# Designing an antibody Fv against a Dyadobacter plasmid stabilization protein

The target is a plasmid stabilization protein from Dyadobacter, and the sequence used may be just one domain of it. Its site is a largely helical surface that mixes hydrophobic and polar side chains, with a tryptophan from a strand alongside.

Target sequence: MALKIIWSPRALDNFQNVIAYLEESWDEQVIRTFVKRTEKIIKIVAEHPEIFRLVSKKRQIREAVITKHNLLIYKATDTHILLLAIFDTRQHPRRKRIF

Starting design: VH: QVQLQQSAAELARPGASVKMSCKASGYIFAIYFMHWIKQRPGQGLEWIGYIFPAFGQTEYNQKFRDKTTLTADKSSSTAYMQLSSLTSEDSAVYYCARRRNARNLLDYWGQGTLVTVSA VL: QAVVTQESALTTSPGETVTLTCRSSTGADFTNNYVNWVQEKPDHLFTGLIGGTSNRMPGVPARFSGSLIGDKAALTITGAQTEDEAIYFCALTPFFIAVFGGGTKLTVL

The binder is an antibody Fv. Its heavy and light chain residues carry the prefixes H: and L:, while target residues have none, so H:I31 and I31 are different residues. Numbering runs sequentially along each chain and follows no antibody scheme. All structures and outcomes here are predictions, with no measured affinities behind them.

At the start, CDR-H2 lies against W7, F15 and the stretch from T38 to I42. CDR-H1 reaches from L12 to I31, CDR-H3 meets D13, Q16 and E23, and CDR-L3 covers P9 and L12. Each round mutates the baseline, meaning the best design so far, and is compared with it.

## Round 1

Q: What happens when H:I28V in CDR-H1 is combined with H:F55V in CDR-H2?

A: Predicted binding is far weaker, and the starting design remains the baseline. There, H:I28 rests against E28 and I31, while H:F55 nestles among W7, F15, T38, E39 and I42. The mutant cannot be placed reliably on the target, so its contacts are unknown. Both mutations remove hydrophobic surface. Losing the ring is plausibly the greater cost, but this round cannot separate the two.

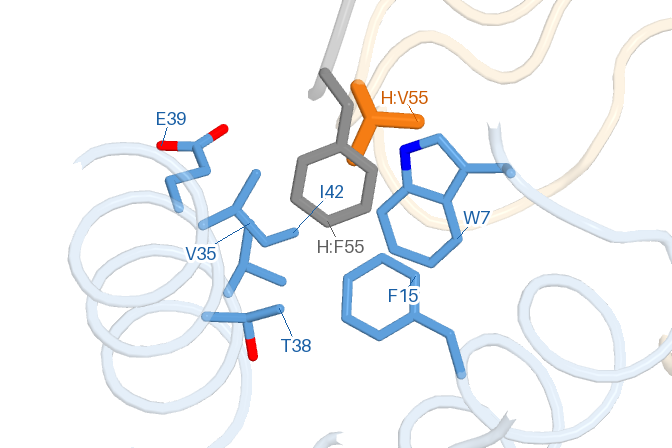
H:F55V is shown with the old side chain in gray, the new one in orange and target residues, including W7, F15 and I42, in blue. Only one of the repeated predictions is pictured each time, with dashes for its possible hydrogen bonds; the discussion ignores those that don't recur across predictions.

## Round 2

Q: How does the design fare with the neighboring CDR-H2 mutations H:A54K and H:F55I?

A: It comes out behind in the prediction, and neither mutation is kept. H:A54 only grazes V35 and E39, whereas the lysine lies against W7. H:I55 gives up the phenylalanine's contacts and merely brushes L12.

The whole binder shifts. H:I31 gains F15 and H:Y32 hydrogen-bonds to E23, but H:F33 leaves L12, H:F52 leaves F15, and the backbone hydrogen bond from H:I31 to Q16 disappears. A branched side chain may fill the ring's space poorly, although the long lysine could also drive the shift.

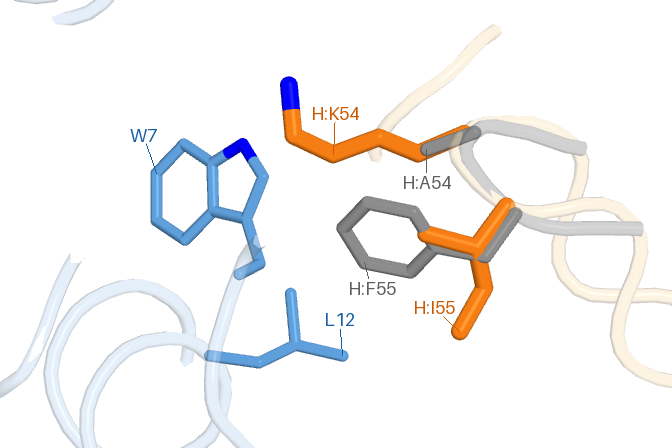
H:F55I and H:A54K appear near W7 and L12, with the old binder laid onto the new pose.

## Round 3

Q: What is the effect of L:F30T in CDR-L1?

A: Predicted binding is essentially unchanged, and the baseline keeps its phenylalanine. Neither side chain makes a lasting contact with the target. That probably explains why a large aromatic group can give way to a small polar one with so little effect.

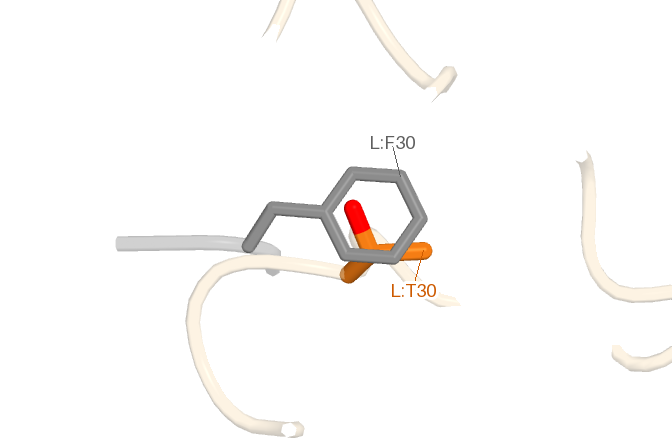
L:F30T is shown with no target residue close enough to be drawn.

## Round 4

Q: What does adding a hydroxyl through H:F55Y do?

A: The modelled interface deteriorates sharply, so H:F55 stays. Tyrosine still reaches W7, E39 and I42 but loses F15 and T38. Elsewhere, H:F52 and H:R100 lose their hold on Q16, and the salt bridge between framework residue H:K74 and E39 breaks. New contacts from H:I31 to F15 and V35, and a hydrogen bond from H:Y32 to E23, do not compensate.

This mutation is made alone, so it shows that an aromatic ring is not sufficient here. The likely reason is a snug, mostly nonpolar pocket with little room for a hydroxyl.

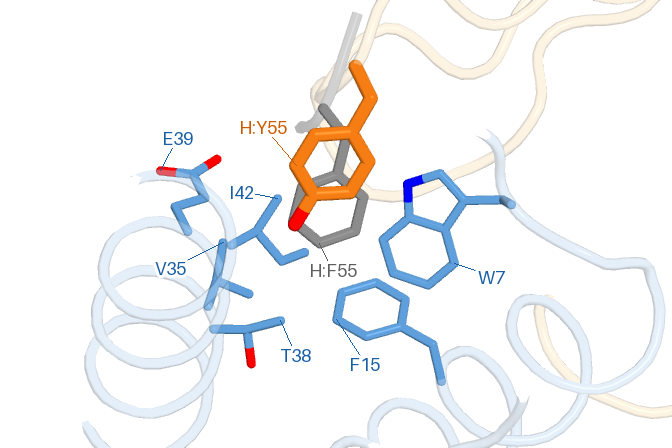
H:F55Y is drawn among W7, F15, V35, T38, E39 and I42.

## Round 5

Q: How does the calculation treat H:F52L in CDR-H2?

A: It favors the mutation, and H:L52 enters the baseline. Phenylalanine touches both F15 and Q16, while leucine keeps only F15. The hydrogen bond from H:R100 to Q16 is also lost, so the contacts alone do not explain the gain. One possibility is that the smaller side chain preserves the useful hydrophobic contact while easing crowding near Q16.

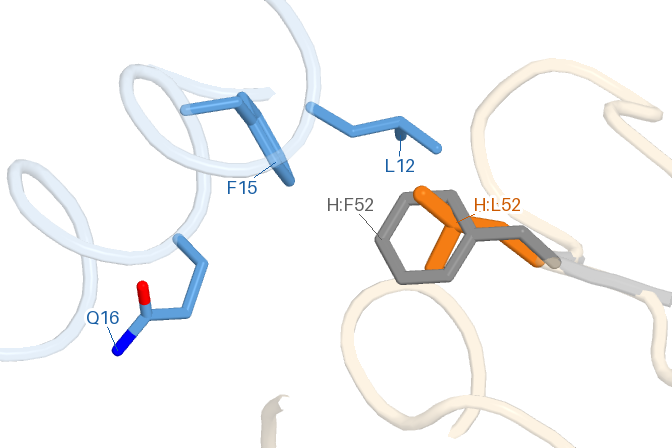
H:F52L is shown beside L12, F15 and Q16.

## Round 6

Q: What follows from pairing H:I28L with H:N101L in CDR-H3?

A: Predicted binding is weaker, and both mutations are dropped. In this baseline H:I28 contacts E28, I31 and R32, and leucine lets go of R32. H:N101 only skims Q16, whereas H:L101 makes a backbone hydrogen bond to it and leans on I19 and A20.

The added contacts bring no net benefit. Isoleucine's branching may suit position 28 better, or leucine may sit awkwardly at 101, but neither mutation is tested alone.

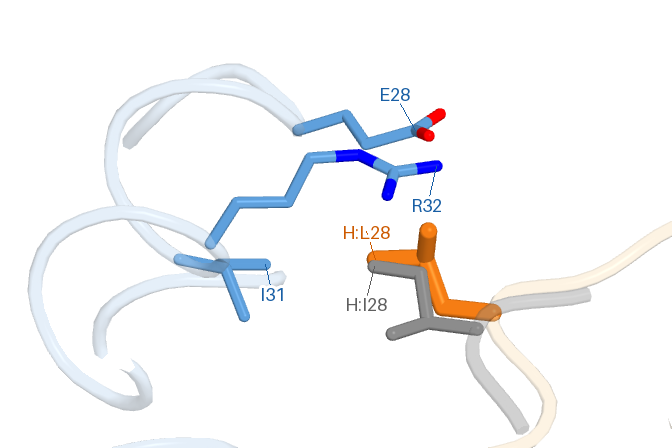
H:I28L is drawn next to the target's E28, I31 and R32.

## Round 7

Q: Where do H:Y32F in CDR-H1 and H:F55L leave the design?

A: They leave it behind in the prediction, so the baseline holds. Position 32 makes only glancing contact with E23, with or without its hydroxyl. H:L55 retains W7 and F15 but no longer reaches T38, E39 or I42, and H:I28 loses R32. The larger contact change is at 55, suggesting that leucine is hydrophobic enough but too small to span the pocket.

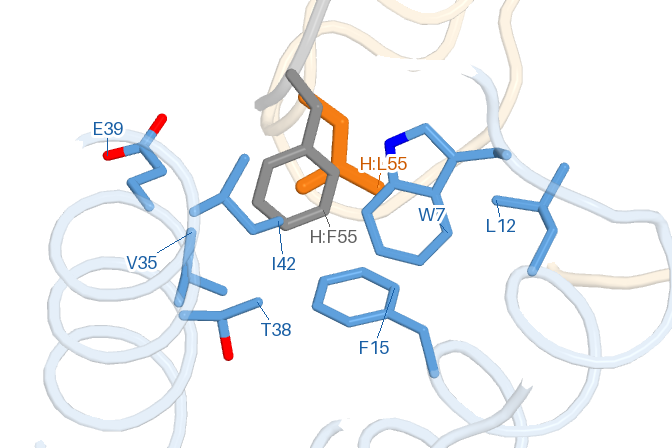
H:F55L appears with target residues including W7, F15, T38, E39 and I42.

## Round 8

Q: What is the result of H:N101Q together with L:F96N in CDR-L3?

A: The pair is strongly disfavored by the calculation and is not kept. Where H:N101 had only a light touch on Q16, glutamine contacts Q16, I19 and A20 and makes a backbone hydrogen bond to E23. H:I31 also gains V35. Meanwhile, L:N96 trades the phenylalanine's packing against L12 and D13 for a hydrogen bond to Q16.

Uncovering the hydrophobic L12 may cost more than the hydrogen bonds return, though the longer side chain at H:101 could share the blame.

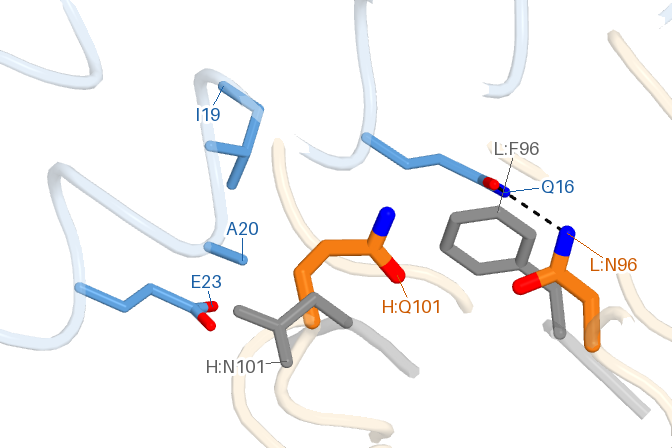
H:N101Q and L:F96N are shown with Q16, I19, A20 and E23, the old binder laid onto the new pose.

## Round 9

Q: What happens with two histidines, H:Y32H and L:F96H?

A: The modelled interface improves, and both join the baseline. H:H32 grazes E23 much as tyrosine did. L:H96 keeps the packing against L12 and D13, extends it to Q16, and hydrogen-bonds to both D13 and Q16. In CDR-H3, H:R100 gains a backbone hydrogen bond to Q16, and H:N101 settles against I19 and A20.

Histidine offers a flat ring like phenylalanine and polar atoms like asparagine, which seems apt where a leucine borders polar residues. The contacts point toward L:F96H, but the gain belongs to the pair.

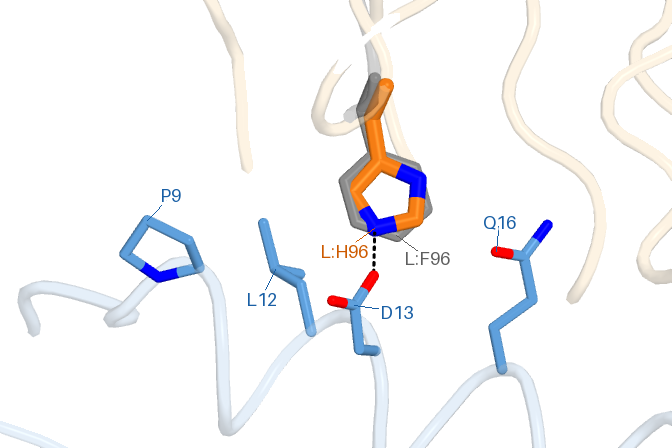
L:F96H is drawn with P9, L12, D13 and Q16.

## Round 10

Q: What comes of replacing both CDR-H3 arginines at 99 and 100, through H:R99T and H:R100H?

A: Predicted binding is stronger, and both mutations are carried forward. H:R99 has no persistent target contact, and H:R100 contributes its backbone hydrogen bond to Q16. Their replacements only brush Q16, so direct contacts do not account for the improvement. Removing two long, adjacent positive side chains may reduce repulsion within the loop or help it settle.

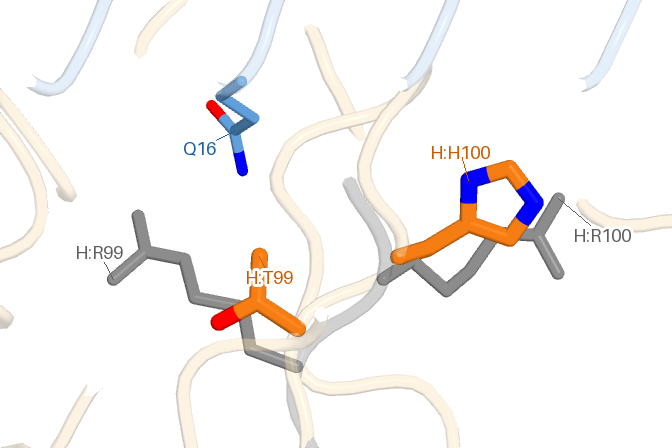
H:R100H and H:R99T are shown near Q16.

## Round 11

Q: How do H:I31F in CDR-H1 and H:Q57V in CDR-H2 affect the design?

A: It comes out about level in the prediction, and the baseline is retained. H:I31 contacts I19 and the target's I31. Phenylalanine keeps the latter and exchanges I19 for R32 and V35, while H:N101 also loses I19. H:V57 lies against W7 and L12, just as glutamine does. Gains and losses along the helices may roughly cancel, or one mutation may offset the other.

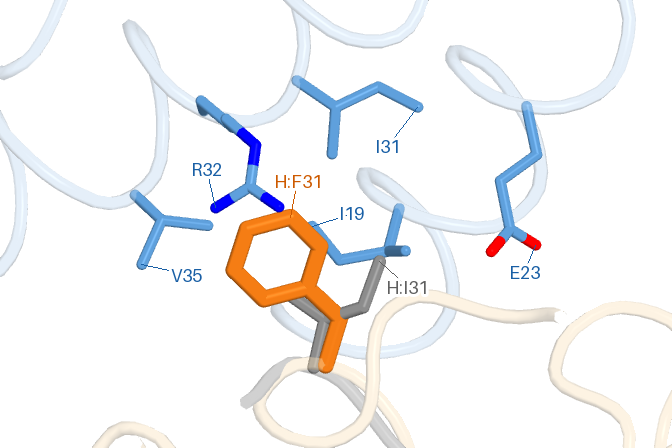
H:I31F appears with the target's I19, E23, I31, R32 and V35.

## Round 12

Q: What is predicted for H:Q57M with H:A102H in CDR-H3?

A: Binding is predicted to be much weaker, so neither is adopted. Methionine preserves the contacts with W7 and L12. H:A102 sits at the fringe of A20, whereas histidine lightly touches Q16 and N17. H:N104 loses its hydrogen bond to Q16, and H:I31 loses the target's I31. A bulky residue at 102 may disturb the loop around Q16, although a cost from methionine cannot be excluded.

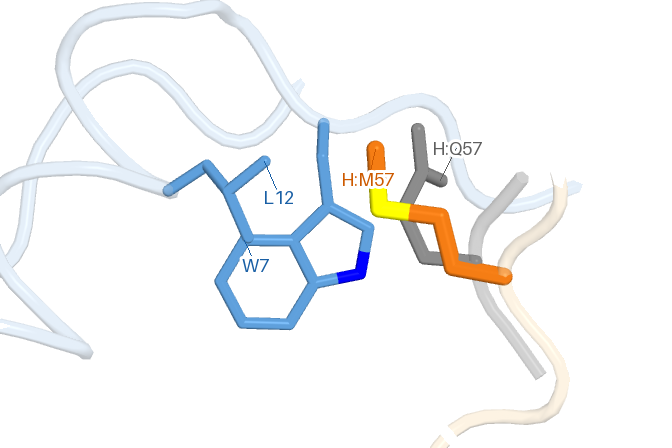
H:Q57M is shown next to W7 and L12.

## Round 13

Q: How does H:I28L fare when paired with H:Q57H?

A: The calculation disfavors the combination, and the baseline stands. As in round 6, H:L28 keeps E28 and I31 but loses R32. H:H57 still meets W7 and L12. Further away, H:I31 loses the target's I31, H:F33 loses Q16, and H:N101 loses I19. The repeated loss of R32 suggests that isoleucine fits better at 28, though leucine again arrives with another mutation.

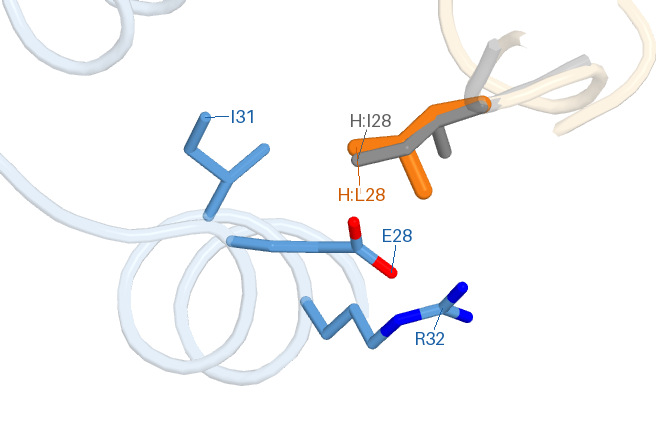
H:I28L is drawn beside the target's E28, I31 and R32.

## Round 14

Q: What happens when H:F55Q accompanies L:F95L in CDR-L3?

A: The design falls far behind in the prediction, and both phenylalanines stay. In the baseline, H:F55 fills the pocket between W7, F15, T38, E39 and I42, and L:F95 rests on P9. The mutant has no dependable modelled position, so no new contacts can be described. A polar amide is probably a poor substitute for the ring at 55, and the separate effect of L:F95L is unknown.

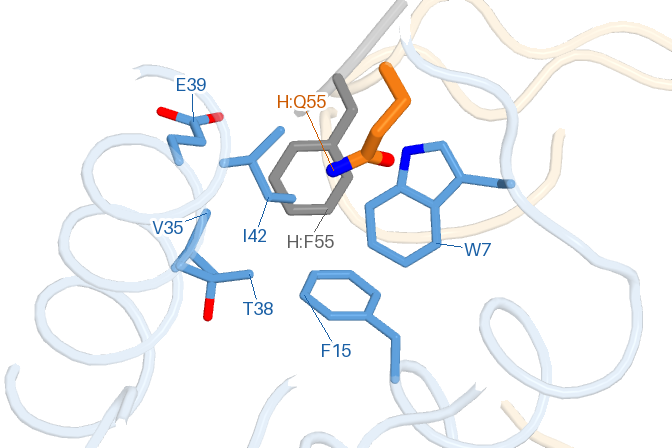
H:F55Q is shown with W7, F15, V35, T38, E39 and I42.

## Round 15

Q: What is the outcome of H:F33L in CDR-H1 with H:N101S?

A: The modelled interface deteriorates, and neither mutation is retained. H:L33 keeps L12 but loses Q16. H:S101 keeps A20 and hydrogen-bonds to E23, while giving up Q16 and I19. H:Y50 and H:L52 gain L12, and H:I31 gains a backbone hydrogen bond to Q16, but H:Q57 loses L12 and H:N104 loses its hydrogen bond to Q16. Shrinking both side chains plausibly leaves Q16 less well enclosed.

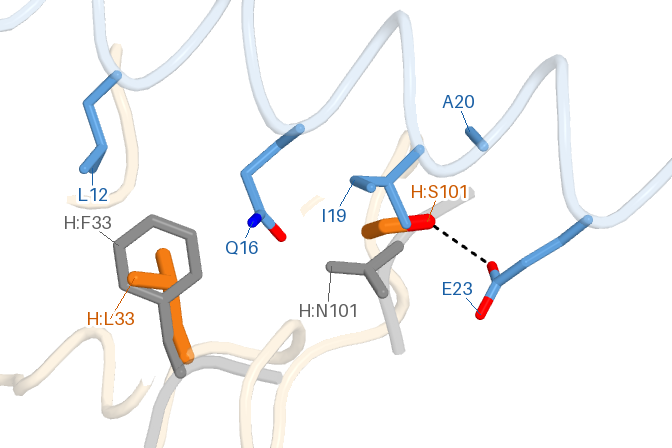
H:N101S and H:F33L appear with L12, Q16, I19, A20 and E23.

## The final design

The best design overall is the baseline from round 10, carrying H:Y32H, H:F52L, H:R99T, H:R100H and L:F96H. Its predicted binding is far stronger than that of the start, and its interface is modelled with confidence.

Final design: VH: QVQLQQSAAELARPGASVKMSCKASGYIFAIHFMHWIKQRPGQGLEWIGYILPAFGQTEYNQKFRDKTTLTADKSSSTAYMQLSSLTSEDSAVYYCARTHNARNLLDYWGQGTLVTVSA VL: QAVVTQESALTTSPGETVTLTCRSSTGADFTNNYVNWVQEKPDHLFTGLIGGTSNRMPGVPARFSGSLIGDKAALTITGAQTEDEAIYFCALTPFHIAVFGGGTKLTVL

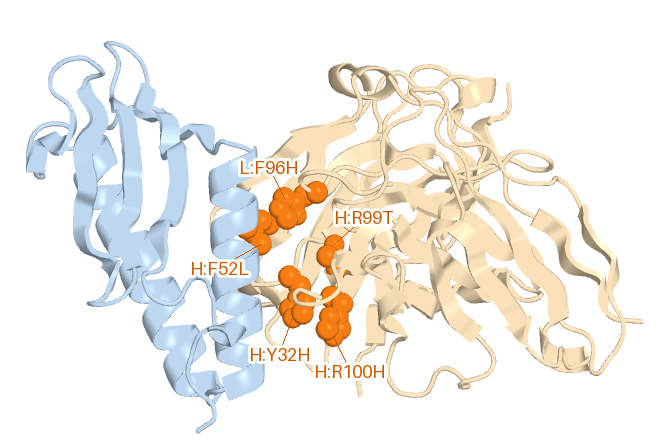
The whole final complex is shown with the target in pale blue, the binder in pale orange and the side chains that differ from the start as orange spheres.

## What this target wants from a binder

Most clearly, the predictions favor phenylalanine at H:55, in the pocket formed by W7, F15, T38, E39 and I42. Every design that replaces it falls behind, though only tyrosine is tested alone. Nearby, leucine is favored over phenylalanine at H:52 against F15, and H:K74 forms a salt bridge with E39. H:Q57 covers W7 and L12, and valine appears tolerable there.

Around L12 and Q16, the favored design combines rings with compact polar groups. H:F33 contacts both residues, as does L:H96, which also hydrogen-bonds to the D13 backbone. H:N101 lies along Q16, I19 and A20, and H:N104 hydrogen-bonds to Q16. Toward the edges, H:I28 and H:I31 supply hydrophobic contact around the target's I31, H:H32 hydrogen-bonds to E23 in the final model, and L:F95 covers P9.

The predictions argue against smaller or more polar residues at H:55. From paired mutations, they also caution against leucine at H:28, asparagine at L:96, added bulk at H:102, replacing H:N101, and keeping both arginines at H:99 and H:100. Extra hydrogen bonds often fail to offset lost packing here, so the calculation favors polar groups that leave the hydrophobic surface covered.